The target is a NUDIX hydrolase from Candidatus Aenigmatarchaeota archaeon.

Target sequence: MLKRFELHSTVAIVAKHKGKYLLVKRANKPFKGYWAVPGGHIDPGESAYEAAVREAKEEVGNGLQLEKRPAFSFVHDVYIAHRHHCLVFMAKVKDRGKIRAGSDAARLGFFTINQMRRMNLTDYTLLIINKLLENKL

Starting nanobody, numbered sequentially along the chain: QVQLQESGGGLVQPGGSLRLSCAASGSIADFHYMGWYRQPPGKQREWVATINNNGDTNYADSVKGRFAISRDNAKNTVYLQMNDLKPEDTAVYYCNALTLTSHSWGQGTQVTVSS

Folding the sequences together gives this model.
Amino acid sequence: MLKRFELHSTVAIVAKHKGKYLLVKRANKPFKGYWAVPGGHIDPGESAYEAAVREAKEEVGNGLQLEKRPAFSFVHDVYIAHRHHCLVFMAKVKDRGKIRAGSDAARLGFFTINQMRRMNLTDYTLLIINKLLENKL
Amino acid sequence: QVQLQESGGGLVQPGGSLRLSCAASGSIADFHYMGWYRQPPGKQREWVATINNNGDTNYADSVKGRFAISRDNAKNTVYLQMNDLKPEDTAVYYCNALTLTSHSWGQGTQVTVSS
């Protein structure tokens, strides 16, 4: 009997500021203690854009301005036999002073590509950065 | 672009063991993730095991306790030790590497577990 794949829809936010990328340090499993782009699951009844705006506000505050359409999307396997369809939104830093880690988040920061080479990054964050560099975004 | 080459597959009886190798064309010291996937006959590719650049390992439930992933940075090679093999482990096994600049797959090596 063939097992059906479960596909989960998620969003991710890429904010590049002065050559650096906004990452958050995950507070919860999976990947607790790893750095990742902000993001999360799309809730029932939300558009992908609405989810991206909500996740950005929850995780990094009100200092970002998101593009309304995703720059790209991709499907990736996760360790536990799920597939995620991730829609990636680019964002501008509108007000750096309003960018703050959420109340239960560990930390946030802006990092260069060279800094990221030595960081513990989530697999989906690596896939996103890989695609951005491939597409020169 | 990283090139990956798997070896070590073959025919083995149930309960037997094999050790797969994945040789990379360049240094793996800064690779964030390396891992193994497999594609059973007539099924989609599924994750098996991952090792990150800190040596942390993770396994699919179906192989925990039987398979062990390891890496040798001096040889730029990742290994999958497969013990207590079962017919359901029959698949083409693929090596995978994920970095900031590349996401590479090997061409695969066949593992067949049969009487």

All structures and outcomes here are computed predictions rather than measurements.

The first step is Leu98Trp, in the binder's CDR3, and its predicted effect is to reduce binding. Leu98 lies against target helix residues Asp123, Leu126 and Leu127, whereas tryptophan reaches only Leu127. Binder Asp30 gains a salt bridge to target Arg118, but the backbones of binder Thr99 and Ser102 lose their hydrogen bonds to target Asn130. The bulky ring probably displaces the loop.

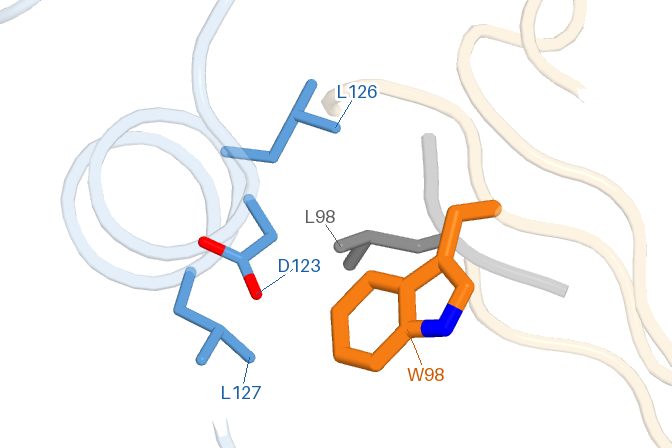
Leu98Trp, with the old side chain in gray, the new one in orange, and target Asp123, Leu126 and Leu127 in blue. Throughout, dashed lines are the polar contacts of just the one model drawn; a bond that most other predictions lack is treated as absent in the text.

As a variant of the running best, still the starting design, Leu98Tyr is predicted to be a weaker binder. Tyrosine also retains only target Leu127, and the same backbone bonds to target Asn130 disappear. The shared pattern suggests that this site accommodates a branched aliphatic side chain better than an aromatic ring.

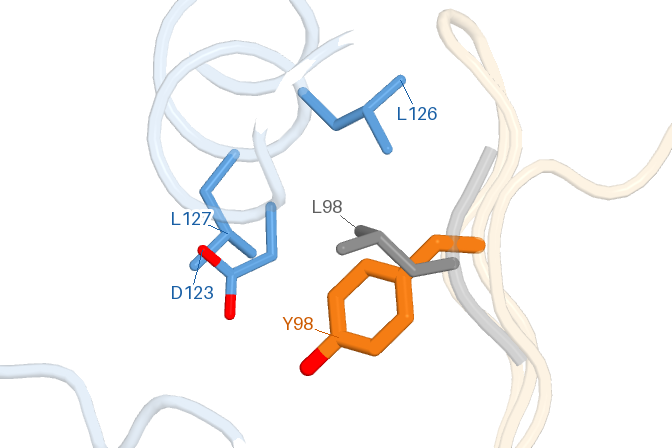
Leu98Tyr beside target Asp123, Leu126 and Leu127.

Following Tyr33Asp in CDR1, the target is expected to be bound far worse than by the running best. Tyr33 hydrogen-bonds to the backbone of target Leu121 and rests against Thr122, Asp123 and Leu126. The variant cannot be placed reliably, so its contacts are unknown. Repulsion between the new carboxylate and target Asp123 is a plausible cause.

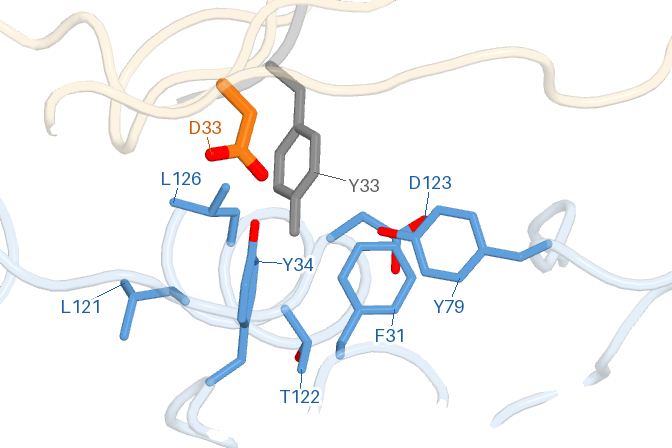
Tyr33Asp with target residues including Leu121, Thr122, Asp123 and Leu126.

What Leu100Phe/Ser102Thr does in CDR3 is reduce predicted binding. Leu100 occupies a largely hydrophobic patch formed by target Met116, Arg117, Leu126 and Ile129, and phenylalanine extends to Ile113, Leu121 and Leu133 as well. However, binder His32 loses its bonds to the target backbone at Met116 and Met119, and Thr102 only grazes target Asn130, to which Ser102 made a backbone bond. Either substitution could contribute.

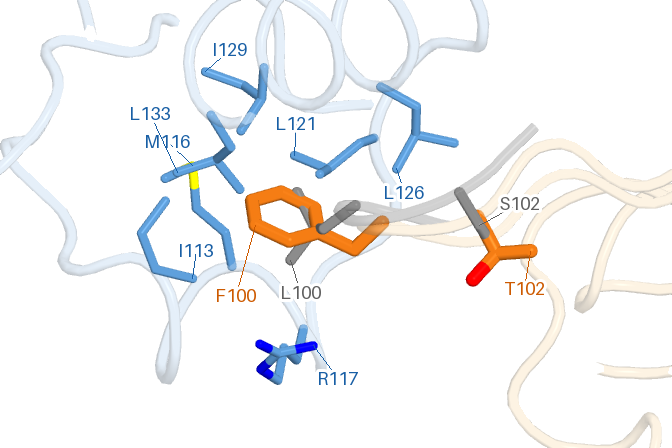
Leu100Phe/Ser102Thr with target Ile113, Met116, Arg117, Leu121, Leu126, Ile129 and Leu133.

The Thr99Tyr/Leu100Phe variant is modelled as a far weaker binder than the running best. Tyr99 keeps its backbone bond to target Asn130, while Phe100 covers more of the patch but loses its own. Binder His32 no longer bonds to target Met116, nor binder Asn54 to target Asn120. Added bulk may disturb these polar contacts, although the two rings' effects are not separated.

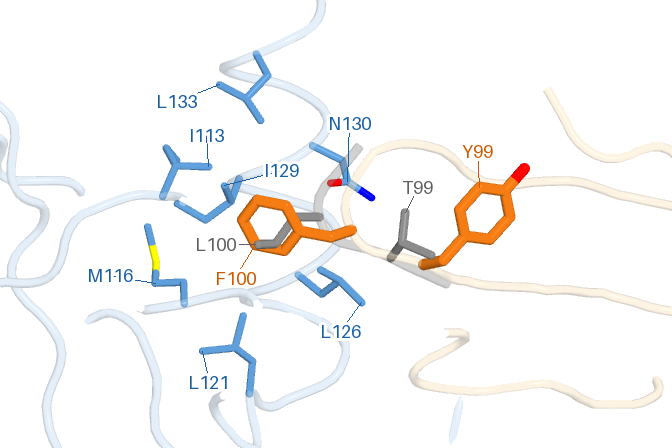
Thr99Tyr/Leu100Phe with target residues including Met116, Leu126, Ile129 and Asn130.

After Thr99Ser, the target is predicted to be bound better, and this design becomes the running best. Serine lacks threonine's methyl group and keeps the backbone bond to target Asn130, while binder Ser102 loses its bond to that residue. The contacts do not explain the gain.

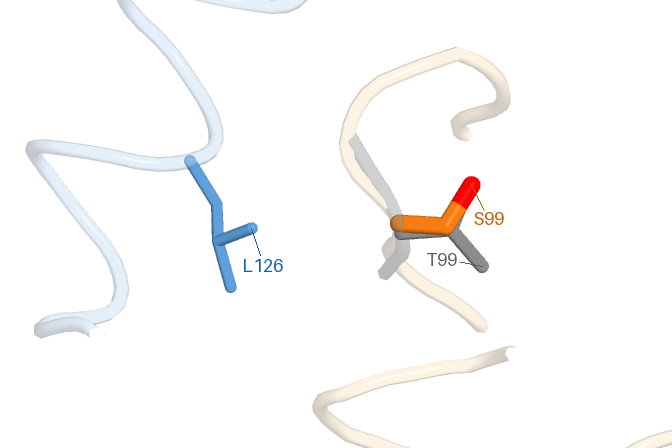
Thr99Ser beside target Leu126.

Leu100Phe alone, on the Ser99 background, reduces computed binding. Both leucine and phenylalanine contact target Met116, Arg117, Leu121, Leu126 and Ile129 here, and both make the backbone bond to target Asn130. This step isolates a cost of phenylalanine, possibly from crowding, though the unchanged contacts reveal no cause.

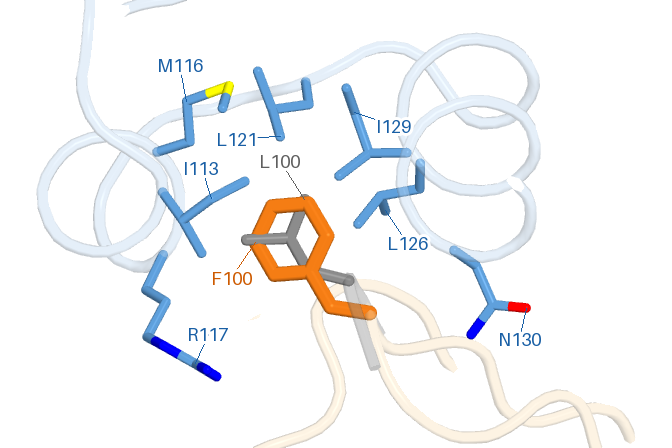
Leu100Phe among target residues including Met116, Arg117, Leu121, Leu126 and Ile129.

As a variant of the running best, Ser99Leu is a weaker binder in the prediction. Leucine only brushes target Leu126 and Asn130, and serine's backbone bond to the latter is gone. Binder Leu100 gains contact with target Ile113, but binder His32 loses its bond to target Arg117. Position 99 seems to offer little surface for a larger hydrophobic side chain.

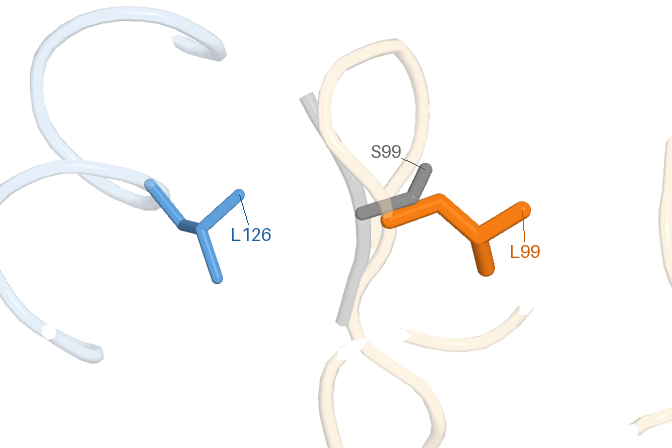
Ser99Leu beside target Leu126.

Following His32Trp in CDR1, the target is predicted to be bound far worse. His32 hydrogen-bonds to the target backbone at Met116, Arg117 and Met119, where a helix ends. Tryptophan makes none of these bonds and simply leans on target Asn120 and Leu126, while binder Asn54 loses its bond to Asn120. Helix ends expose backbone groups, which a compact polar side chain probably reaches more easily.

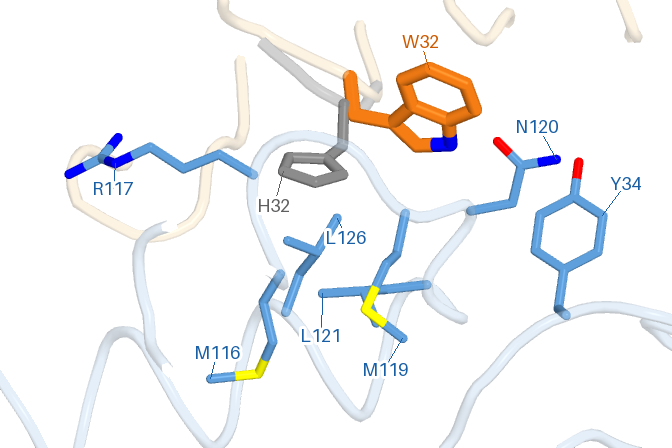
His32Trp with target residues including Met116, Arg117, Met119, Asn120 and Leu126.

The computed effect of His32Asn/Asn53Ile is to reduce binding. Asn32 touches target Leu126 but does not reproduce histidine's bonds to the helix end. In CDR2, Asn53 has only marginal contact with target Arg117 and Asn120, and Ile53 finds no lasting partner. The missing hydrogen bonds are a likely cause, though neither substitution is tested alone.

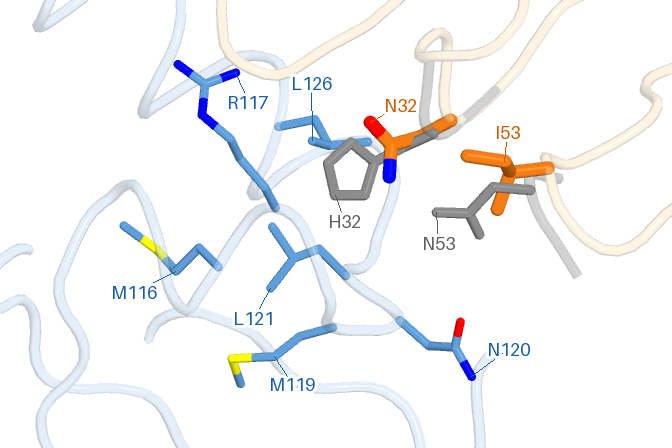
His32Asn/Asn53Ile with target Met116, Arg117, Met119, Asn120, Leu121 and Leu126.

The His32Asn/Tyr33Asn/Asn53Ile variant is predicted to be a stronger binder, and all three substitutions join Ser99 in the running best. Asn32 now makes histidine's bonds to the backbone of target Met116, Arg117 and Met119. Asn33 preserves tyrosine's bond to target Leu121 and adds one to Asp123, while Ile53 settles against target Arg118. Binder Gln44, Trp47 and Asn52 gain packing with target Phe5, Phe31 and Tyr34 respectively, although binder Ser99 loses its bond to target Asn130.

Only Tyr33Asn distinguishes this design from the preceding variant, so it accounts for the reversal on that background. A small neutral amide may let Asn32 approach the helix end, and it can donate a hydrogen bond to target Asp123, which a charged aspartate cannot.

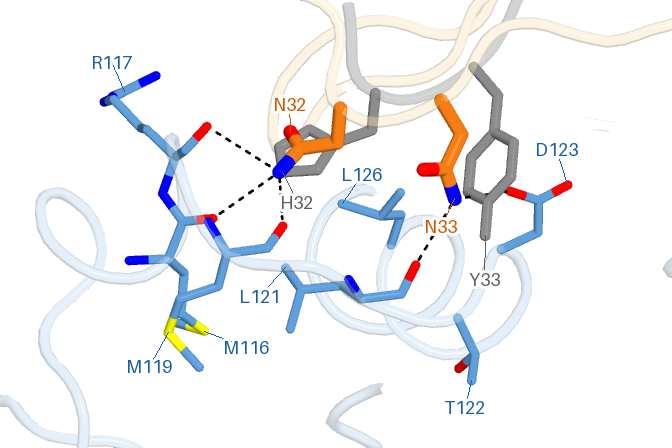
His32Asn/Tyr33Asn with target residues including Met116, Arg117, Met119, Leu121 and Asp123.

With Leu100Lys/Ser102Arg, the target is expected to be bound far worse than by the running best. The binder shifts, and Lys100 leaves leucine's hydrophobic patch to lie against target Asn130. Position 102 trades a faint contact with target Asn130 for one with Leu127. Binder His103 reaches target Asp77, but binder Asn32 loses its bonds to the helix end. Positive charge is probably ill suited to a nonpolar patch bordered by target Arg117.

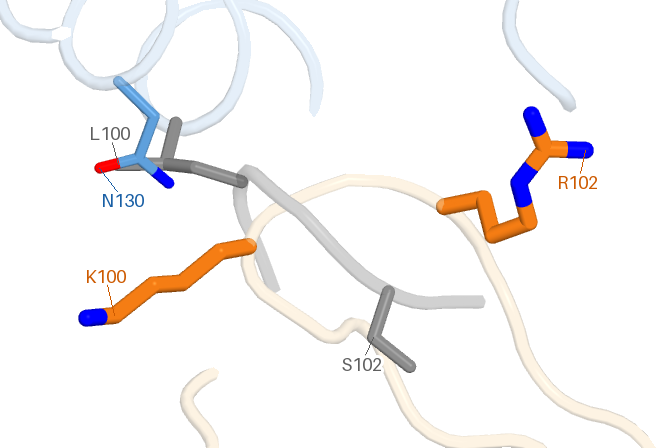
Leu100Lys/Ser102Arg near target Asn130, with the old binder laid onto the new pose.

Ile53Leu leaves predicted binding about as it was, and the running best keeps isoleucine. Both isomers rest against target Arg118, suggesting that the branching matters little. Binder Asn54 and Asp56 lose hydrogen bonds to target Asn120 without evident net cost.

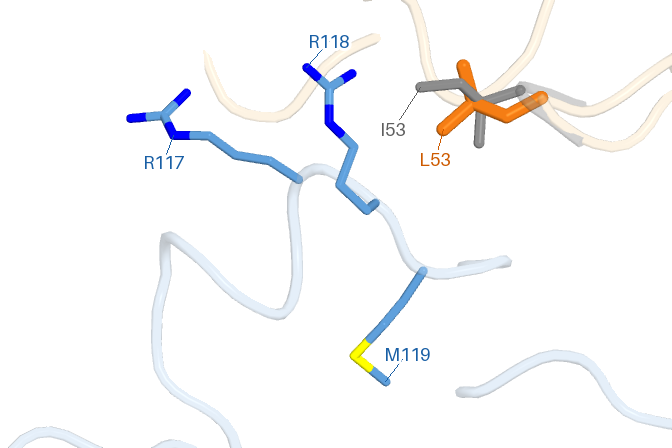
Ile53Leu beside target Arg117, Arg118 and Met119.

As a variant of the running best, Asn52Ser/Leu100Val is modelled as a stronger binder, and both substitutions are carried forward. In CDR2, Ser52 gives up asparagine's hydrogen bond to target Tyr34 but still touches that ring and bonds to target Asn120. Val100 retains leucine's contacts except target Leu126. Binder Thr50 gains contact with target Phe31 and binder Asn54 bonds to the backbone of target Arg118, while binder Asp56 and Thr101 lose bonds to target Asn120 and Asn130 respectively. Smaller side chains may let the loops seat more closely, but neither can be credited alone.

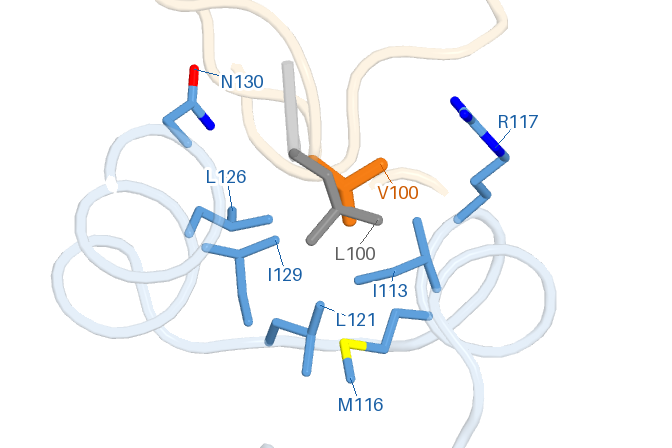
Leu100Val among target residues including Ile113, Met116, Arg117, Leu126 and Ile129.

Following Val100Gln, the target is predicted to be bound about as well as by the running best, which keeps valine. Glutamine retains contact with target Arg117 and Ile129 and the backbone bond to Asn130. It exchanges packing against target Ile113 and Met116 for a hydrogen bond to the Ile113 backbone, which may compensate. In the framework, binder Tyr37 loses its bond to target Asp123 and meets Asp77, while binder Gln44 leaves target His82.

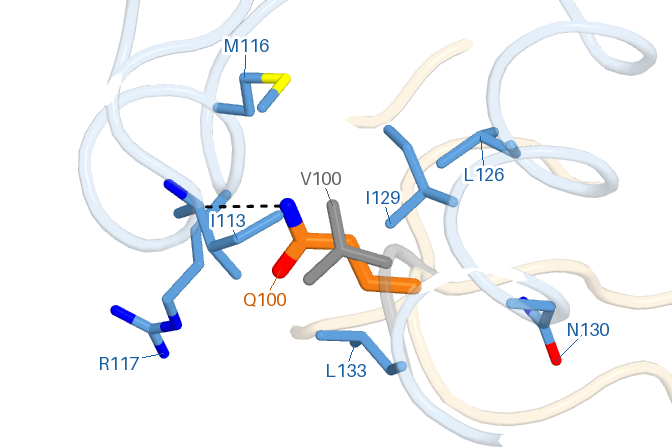
Val100Gln among target residues including Ile113, Met116, Arg117, Ile129 and Asn130.

The best design overall carries His32Asn/Tyr33Asn/Asn52Ser/Asn53Ile/Thr99Ser/Leu100Val. It is predicted to bind far better than the starting nanobody, with a confidently modelled interface.

Final sequence: QVQLQESGGGLVQPGGSLRLSCAASGSIADFNNMGWYRQPPGKQREWVATISINGDTNYADSVKGRFAISRDNAKNTVYLQMNDLKPEDTAVYYCNALSVTSHSWGQGTQVTVSS

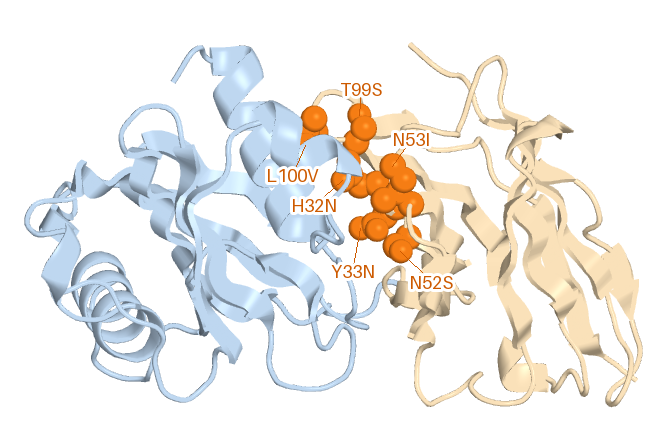
The final complex, with the target in pale blue, the binder in pale orange and side chains that differ from the start as orange spheres.

The predictions favor compact, neutral hydrogen-bonding side chains in CDR1. Binder position 32 engages the target backbone at Met116, Arg117 and Met119, and position 33 engages target Leu121 and Asp123. Asparagine serves at 32 when paired with asparagine at 33. In CDR3, they favor leucine at 98 against target Asp123, Leu126 and Leu127, serine at 99, and a loop backbone within reach of target Asn130. Position 100 suits an uncharged, nonaromatic residue such as valine or glutamine.

In CDR2, isoleucine or leucine at 53 fits against target Arg118, while polar residues at 52, 54, 56 and 58 meet target Tyr34 or Asn120. The framework extends the interface, with Trp47 on target Phe31 and Tyr79 and Arg45 in a salt bridge to target Asp77, although no step varies these positions. The predictions disfavor aromatic rings at binder positions 98 and 100, leucine at 99, tryptophan at 32, aspartate at 33, and paired positive charges at 100 and 102.